# Side-chain substitutions in a minibinder against a terminase small subunit

A phenylalanine projects from a helix of the terminase small subunit from Methylobacteriaceae, and the end of the first helix of an 82-residue minibinder gathers around its ring.

Target sequence: MTEPPYYGTAEPLRDFVAECLTQVQFYAGMGVDYAAAKDDTGLTYSTRRAVAALKHGVAILKMLEEKNAADLQAQQLARAEQQGADVALGLRGRDG

Starting binder: SSENLTKQERKNLKEIFLVANMAIAAIMYPEAASLEDKKELLSEYESLIEKVKNLKIGRKKMPYFKEILKKFKAVIKEQEAQ

Co-folded model of the target and the binder:
Amino acid sequence: MTEPPYYGTAEPLRDFVAECLTQVQFYAGMGVDYAAAKDDTGLTYSTRRAVAALKHGVAILKMLEEKNAADLQAQQLARAEQQGADVALGLRGRDG
Amino acid sequence: SSENLTKQERKNLKEIFLVANMAIAAIMYPEAASLEDKKELLSEYESLIEKVKNLKIGRKKMPYFKEILKKFKAVIKEQEAQ
Repeated sequence: MTEPPYYGTAEPLRDFVAECLTQVQFYAGMGVDYAAAKDDTGLTYSTRRAVAALKHGVAILKMLEEKNAADLQAQQLARAEQQGADVALGLRGRDG
Repeated sequence: SSENLTKQERKNLKEIFLVANMAIAAIMYPEAASLEDKKELLSEYESLIEKVKNLKIGRKKMPYFKEILKKFKAVIKEQEAQ
């Protein structure tokens, strides 16, 4: 069974991608400090957490890309429908 | 106010808020994370709750963390049933 597409707006997706990137910054900063302190356990932990945050952000980014493509397609269909209506009006009178 | 927190305790508090936001994202957009990734995140979140539960700020925010935990567990259970 396929999962249904995302039906919300793009703005919350952007906000959560930005939050994931904020988490990457946090864990990367921790990792630099652990490396400087020669703390390999902390370095490993912070690196793995940064990767997890980025992986999550990329997945949400894919949802945003799909949403933008769907919105563009809907916009293109709406323009095509309007152009057809304008031509029909032009064949019977002045188009606008 | 700053209660008298160790460096590690301050780190744990910063971390649990970030991990809670990841859990919220997984609740809101369940298709964005695999079941395996959600279970990993759940394990980390539960560990952080234990680390902060006796801190003043952690106790004050515990109802918020627990509500997210409840909803996140429900999303995982629903996905496991599929």

That ring is target Phe16, part of a mostly helical site that mixes nonpolar and charged side chains. Every structure and binding effect described here is a computer prediction, not a measurement. Each mutant is made from, and compared with, the template, meaning the best design so far.

## Met22 to Leu

Binder Met22, in helix 1, rests against target Gln23, Ala53 and His56. Leucine here is predicted to be damaging. The mutant has no reliable docked position, perhaps because a shorter, branched chain fits less well than flexible methionine.

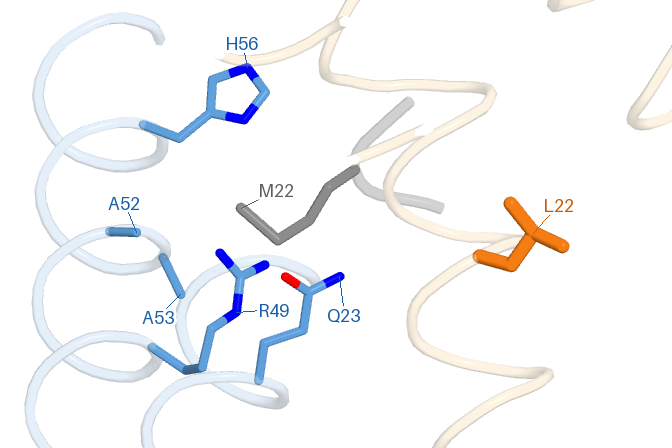
Met22 (gray) to Leu (orange), overlaid on the template pose, with target Gln23, Ala53 and His56 among the blue residues. Throughout, dashed lines are the polar contacts of just the one model drawn; a bond that most other predictions lack is treated as absent in the text.

## Ala26 to Met

Binder Ala26, a turn further along, only grazes target His56. With methionine, the design is predicted to bind far better. The longer chain lies against the histidine, probably covering surface that a methyl group cannot reach. This mutant becomes the template.

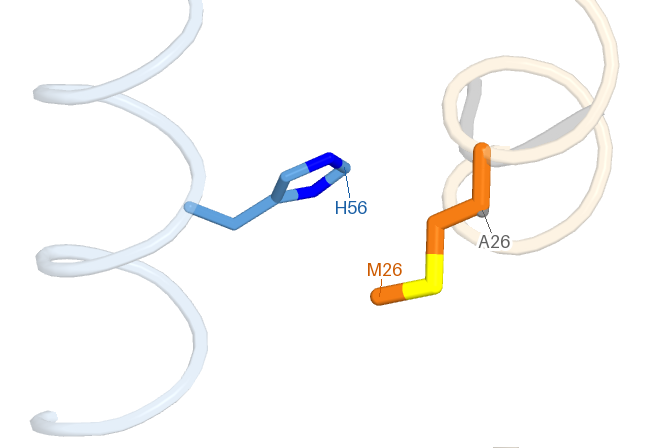
Ala26 to Met beside target His56.

## Glu15 to Leu

In helix 1, binder Glu15 touches target Phe26 and Tyr27 and hydrogen-bonds to Tyr27 and Tyr45. Substituting leucine is predicted to be severely damaging. No dependable complex emerges, plausibly because leucine cannot accept hydrogen bonds from the tyrosine hydroxyls.

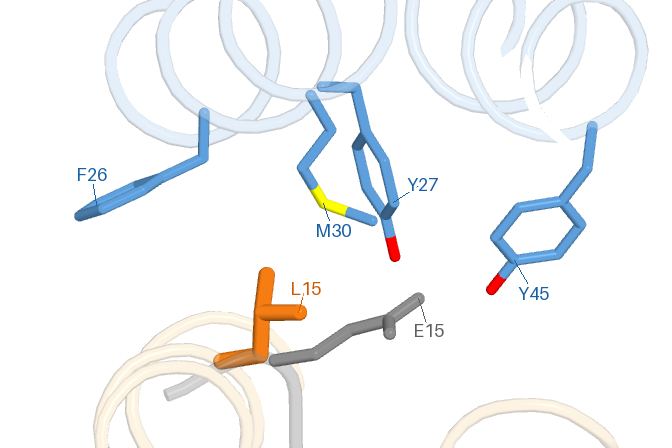
Glu15 to Leu near target Phe26, Tyr27 and Tyr45.

## Asp37 to Glu

Binder Asp37, in helix 2, forms a salt bridge with target Lys55. Glutamate, one methylene longer, is predicted to bind far worse. It only brushes Lys55, although binder Lys11 gains a salt bridge to target Asp33. The pairing with Lys55 seems to depend on length as well as charge.

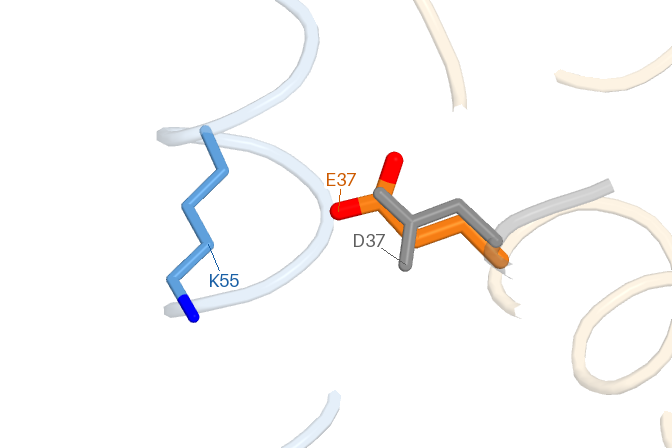
Asp37 to Glu beside target Lys55.

## Asp37 to Leu

Leucine next replaces the same binder aspartate, the partner of target Lys55. This substitution is predicted to be highly damaging. The binder's placement becomes uncertain, likely because a hydrocarbon offers the lysine no countercharge.

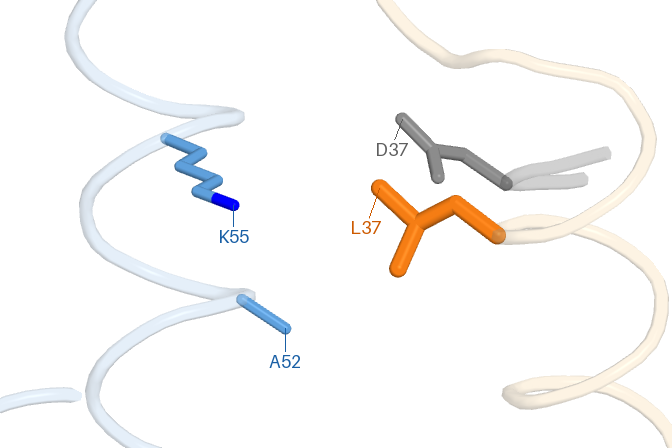
Asp37 to Leu near target Ala52 and Lys55.

## Met22 to Ile

In the current template, binder Met22 contacts target Cys20, Gln23, Ala53 and His56. The isoleucine mutant is predicted to bind worse. It keeps Cys20 and His56 but trades Gln23 and Ala53 for target Glu19, and binder Leu18 loses its backbone hydrogen bond to Gln23. As with leucine, a branched chain appears to suit this space poorly.

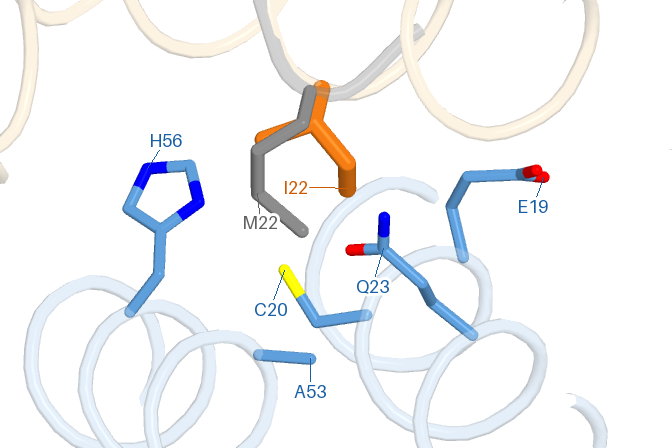
Met22 to Ile among target Glu19, Cys20, Gln23, Ala53 and His56.

## Glu15 to Lys

Lysine reverses the charge of binder Glu15, which hydrogen-bonds to target Tyr27 and Tyr45. The mutant is predicted to bind much worse, and its pose is unresolved. Like leucine, charged lysine cannot accept those bonds, which suggests that the carboxylate is what matters.

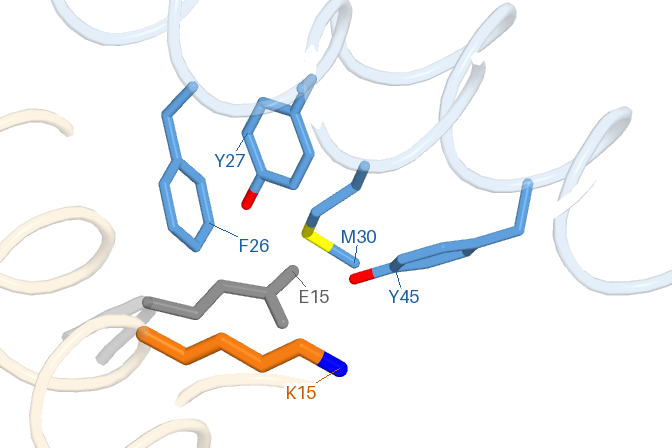
Glu15 to Lys near target Phe26, Tyr27 and Tyr45.

## Tyr29 to Leu

From the loop after helix 1, binder Tyr29 leans on target Leu13, Phe16 and Met63. Leucine is predicted to be very damaging. It keeps those neighbors and adds target Tyr6 and Ile60, so the contacts do not explain the loss. Touching more residues need not mean fitting better.

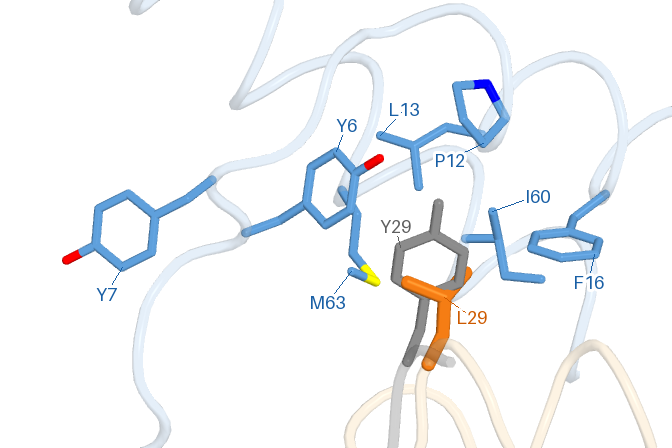
Tyr29 to Leu among target Tyr6, Leu13, Phe16, Ile60 and Met63.

## Ala25 to Arg

Binder Ala25, in helix 1, sits against target Phe16. With arginine there, the design is predicted to bind worse. Arginine touches Phe16 and target Glu19, but binder Ile24 loses contact with the ring. A bulky chain may disturb the close fit that alanine allows.

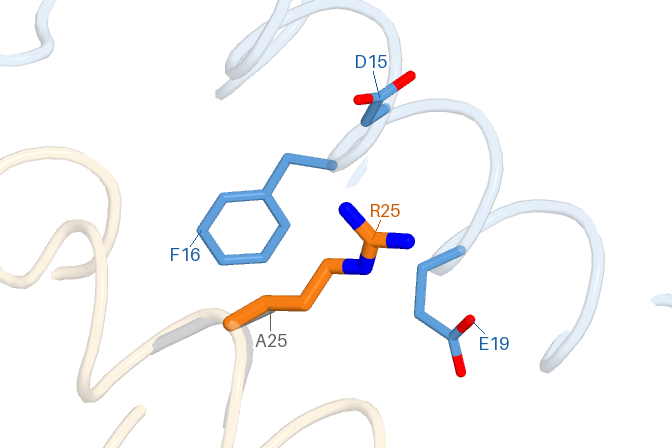
Ala25 to Arg near target Asp15, Phe16 and Glu19, with the template overlaid on the mutant pose.

## Asn21 to Val

Binder Asn21, also in helix 1, touches and hydrogen-bonds to target Glu19. A change to valine is predicted to be strongly damaging. No convincing pose remains, possibly because valine crowds the carboxylate without donating a hydrogen bond.

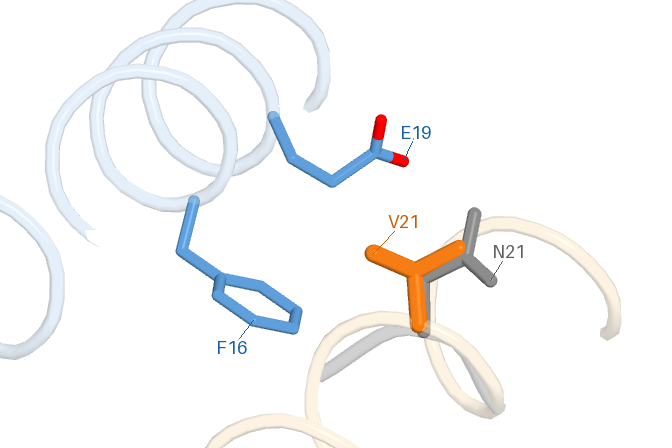
Asn21 to Val, overlaid on the template pose, near target Phe16 and Glu19.

## Lys14 to Gln

Binder Lys14, in helix 1, lies against target Phe26. Glutamine is predicted to be tolerated, with essentially no change. It keeps the ring contact, though binder Met22 no longer reaches target Cys20. The positive charge seems dispensable, but without a gain the template retains lysine.

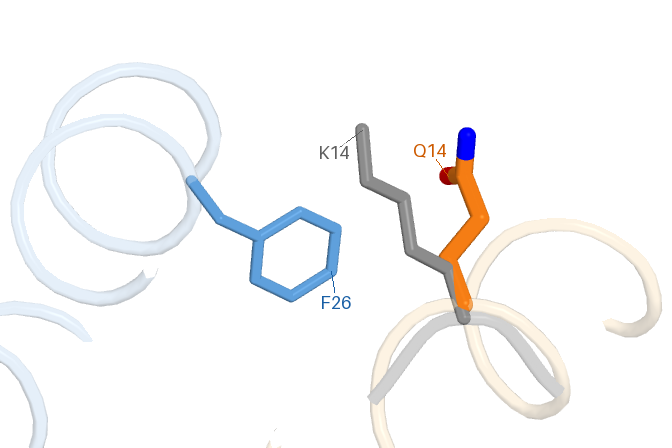
Lys14 to Gln beside target Phe26.

## Glu31 to Tyr

Binder Glu31, in the loop, touches target Met63. The tyrosine mutant is predicted to bind far worse and cannot be placed with confidence. The Met63 contact alone does not explain this, although the loop may need a charged or flexible residue.

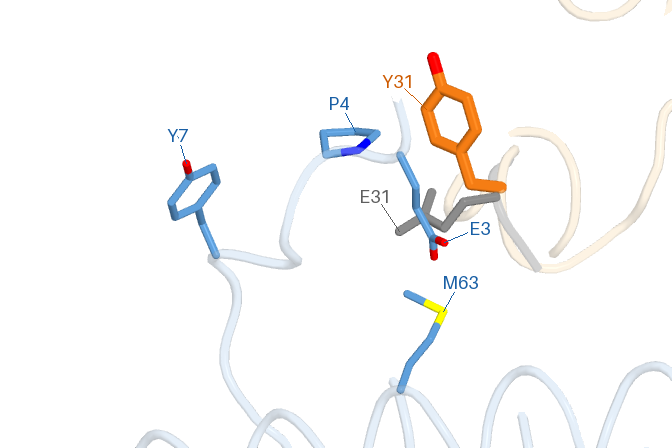
Glu31 to Tyr near target Glu3, Pro4, Tyr7 and Met63.

## Lys14 to Asp

Aspartate puts a short acid where binder Lys14 meets target Phe26. It is predicted to be severely damaging, leaving no well-defined complex. Compared with lysine and glutamine, aspartate probably offers the ring too little hydrocarbon, and it also tends to weaken helices.

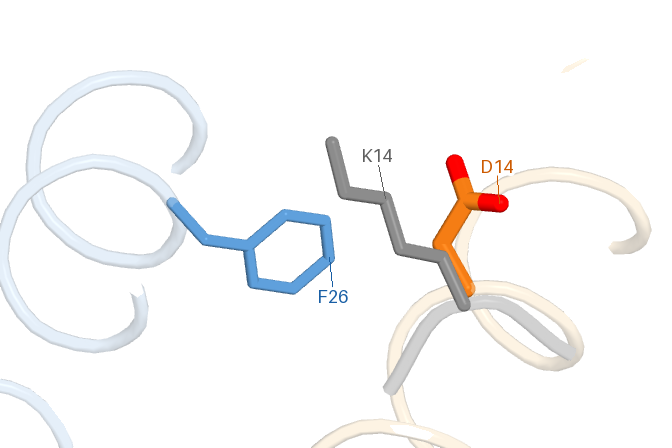
Lys14 to Asp beside target Phe26.

## Leu41 to Lys

In helix 2, binder Leu41 makes only glancing contact with target Arg49. With lysine, the design is predicted to bind much worse. Its docking is uncertain, and repulsion between the positive side chains is a likely cause.

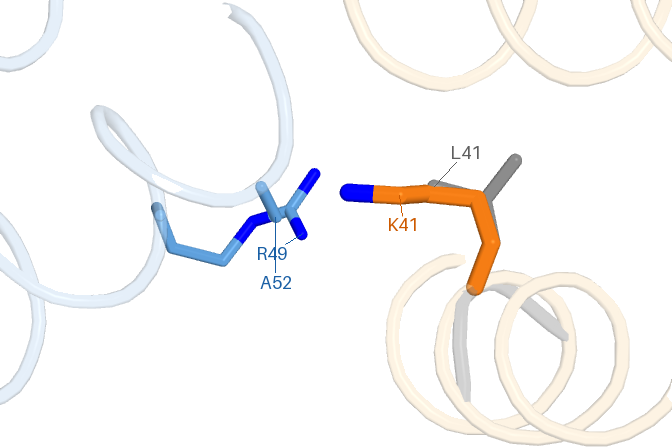
Leu41 to Lys, overlaid on the template pose, near target Arg49 and Ala52.

## Glu44 to Val

Binder Glu44, in helix 2, touches and hydrogen-bonds to target Tyr45. Valine is predicted to be advantageous. It rests against target Arg49 instead, while binder Lys11 gains a salt bridge to target Asp33. Nonpolar contact with the arginine may outweigh the lost hydrogen bond, and the new bridge could contribute. Val44 joins Met26 in the template.

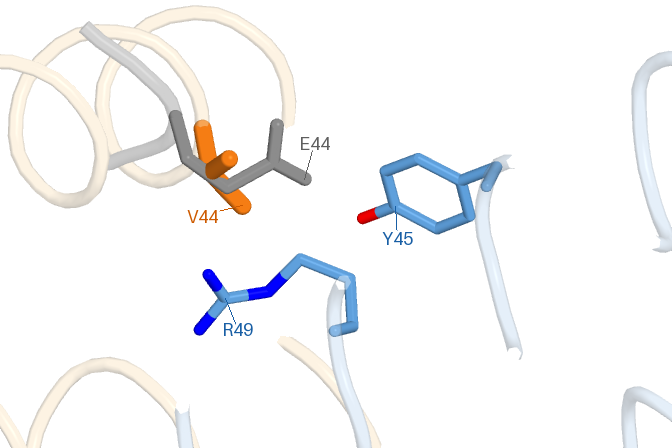
Glu44 to Val near target Tyr45 and Arg49.

## Glu78 to Lys

Binder Glu78, in helix 3, has no consistent contact with the target. Reversing its charge with lysine is predicted to be tolerated, neither helping nor hurting. Lysine finds no partner either, presumably being too far from the interface. The template keeps glutamate.

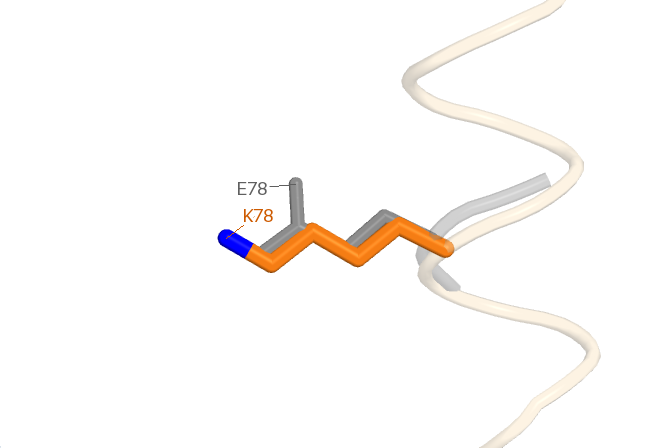
Glu78 to Lys, with no target residue close enough to show.

## Lys14 to Phe

Phenylalanine brings an aromatic ring to the spot where binder Lys14 touches target Phe26. This mutant is predicted to bind far worse and yields no trustworthy pose. Taken with glutamine and aspartate, it suggests that the position needs a fairly long, flexible chain with a polar tip.

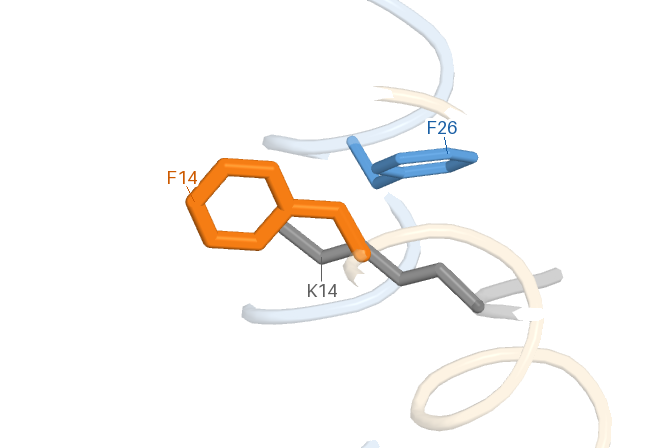
Lys14 to Phe beside target Phe26.

## Leu41 to Glu

Glutamate now replaces binder Leu41, which scarcely reaches target Arg49. The substitution is predicted to be advantageous. Glu41 forms a salt bridge with the arginine, so charge complementarity would account for both this gain and the loss with lysine. The template takes on Glu41.

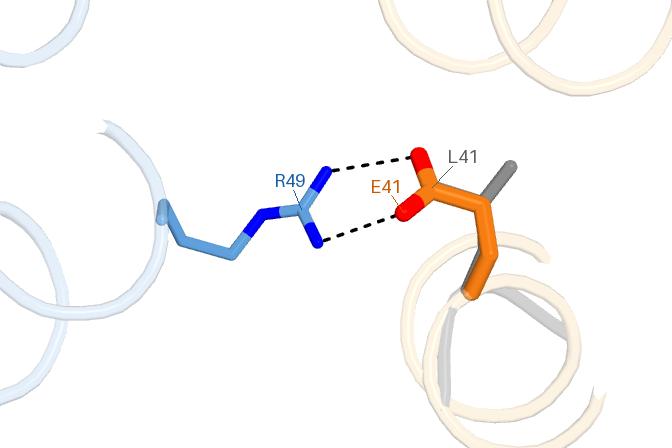
Leu41 to Glu beside target Arg49.

## Glu31 to Val

Valine takes the place of binder Glu31, the loop residue against target Met63. It is predicted to be highly damaging, and no reliable arrangement is found. Since a large ring and a small branched chain fare alike, glutamate's charge or flexibility may matter, but the contacts leave the reason open.

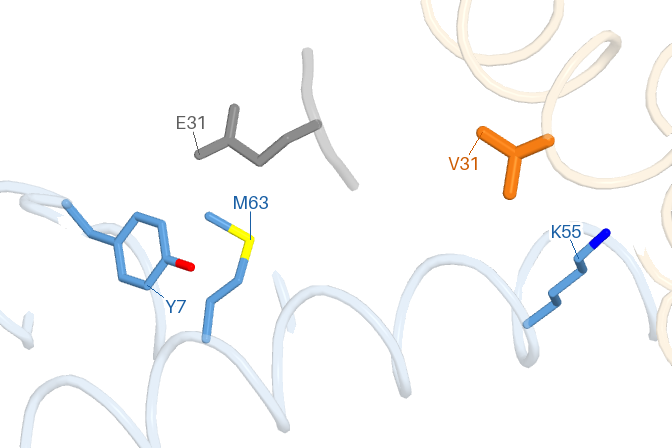
Glu31 to Val, overlaid on the template pose, near target Tyr7, Lys55 and Met63.

## What this target wants from a binder

The best design combines Ala26 to Met, Glu44 to Val and Leu41 to Glu. It is predicted to bind far better than the starting binder, with a confidently modelled interface.

Final binder: SSENLTKQERKNLKEIFLVANMAIAMIMYPEAASLEDKKEELSVYESLIEKVKNLKIGRKKMPYFKEILKKFKAVIKEQEAQ

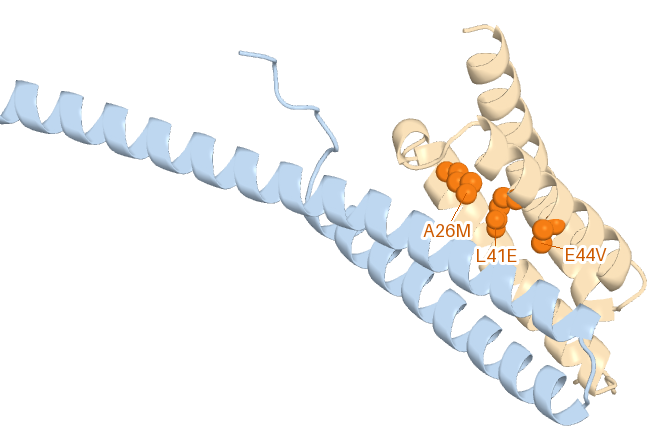
The final complex, with the target pale blue, the binder pale orange and the substituted side chains as orange spheres.

Along binder helix 1, the predictions favor unbranched nonpolar chains, Met22 and Met26, against target His56, and a small residue, Ala25, against target Phe16. They also favor matched polar groups: binder Glu15 for target Tyr27 and Tyr45, and binder Asn21 for target Glu19. Binder position 14 suits lysine or glutamine beside target Phe26. Binder Leu18, Ile24 and Met28 also line the interface, but their preferences are untested.

In the binder's loop, the predictions favor keeping Tyr29 and Glu31, for reasons that remain unclear. On helix 2, they favor acids facing the target's basic residues, with Asp37 opposite target Lys55 and Glu41 opposite target Arg49, and a small nonpolar Val44 alongside.

The changes predicted to be worth avoiding are branched chains at binder position 22, bulk at 25, a short acid or a ring at 14, and a positive charge at 41. The same holds for removing the hydrogen-bonding groups at 15 and 21, and for replacing Asp37, even with a longer side chain of the same charge.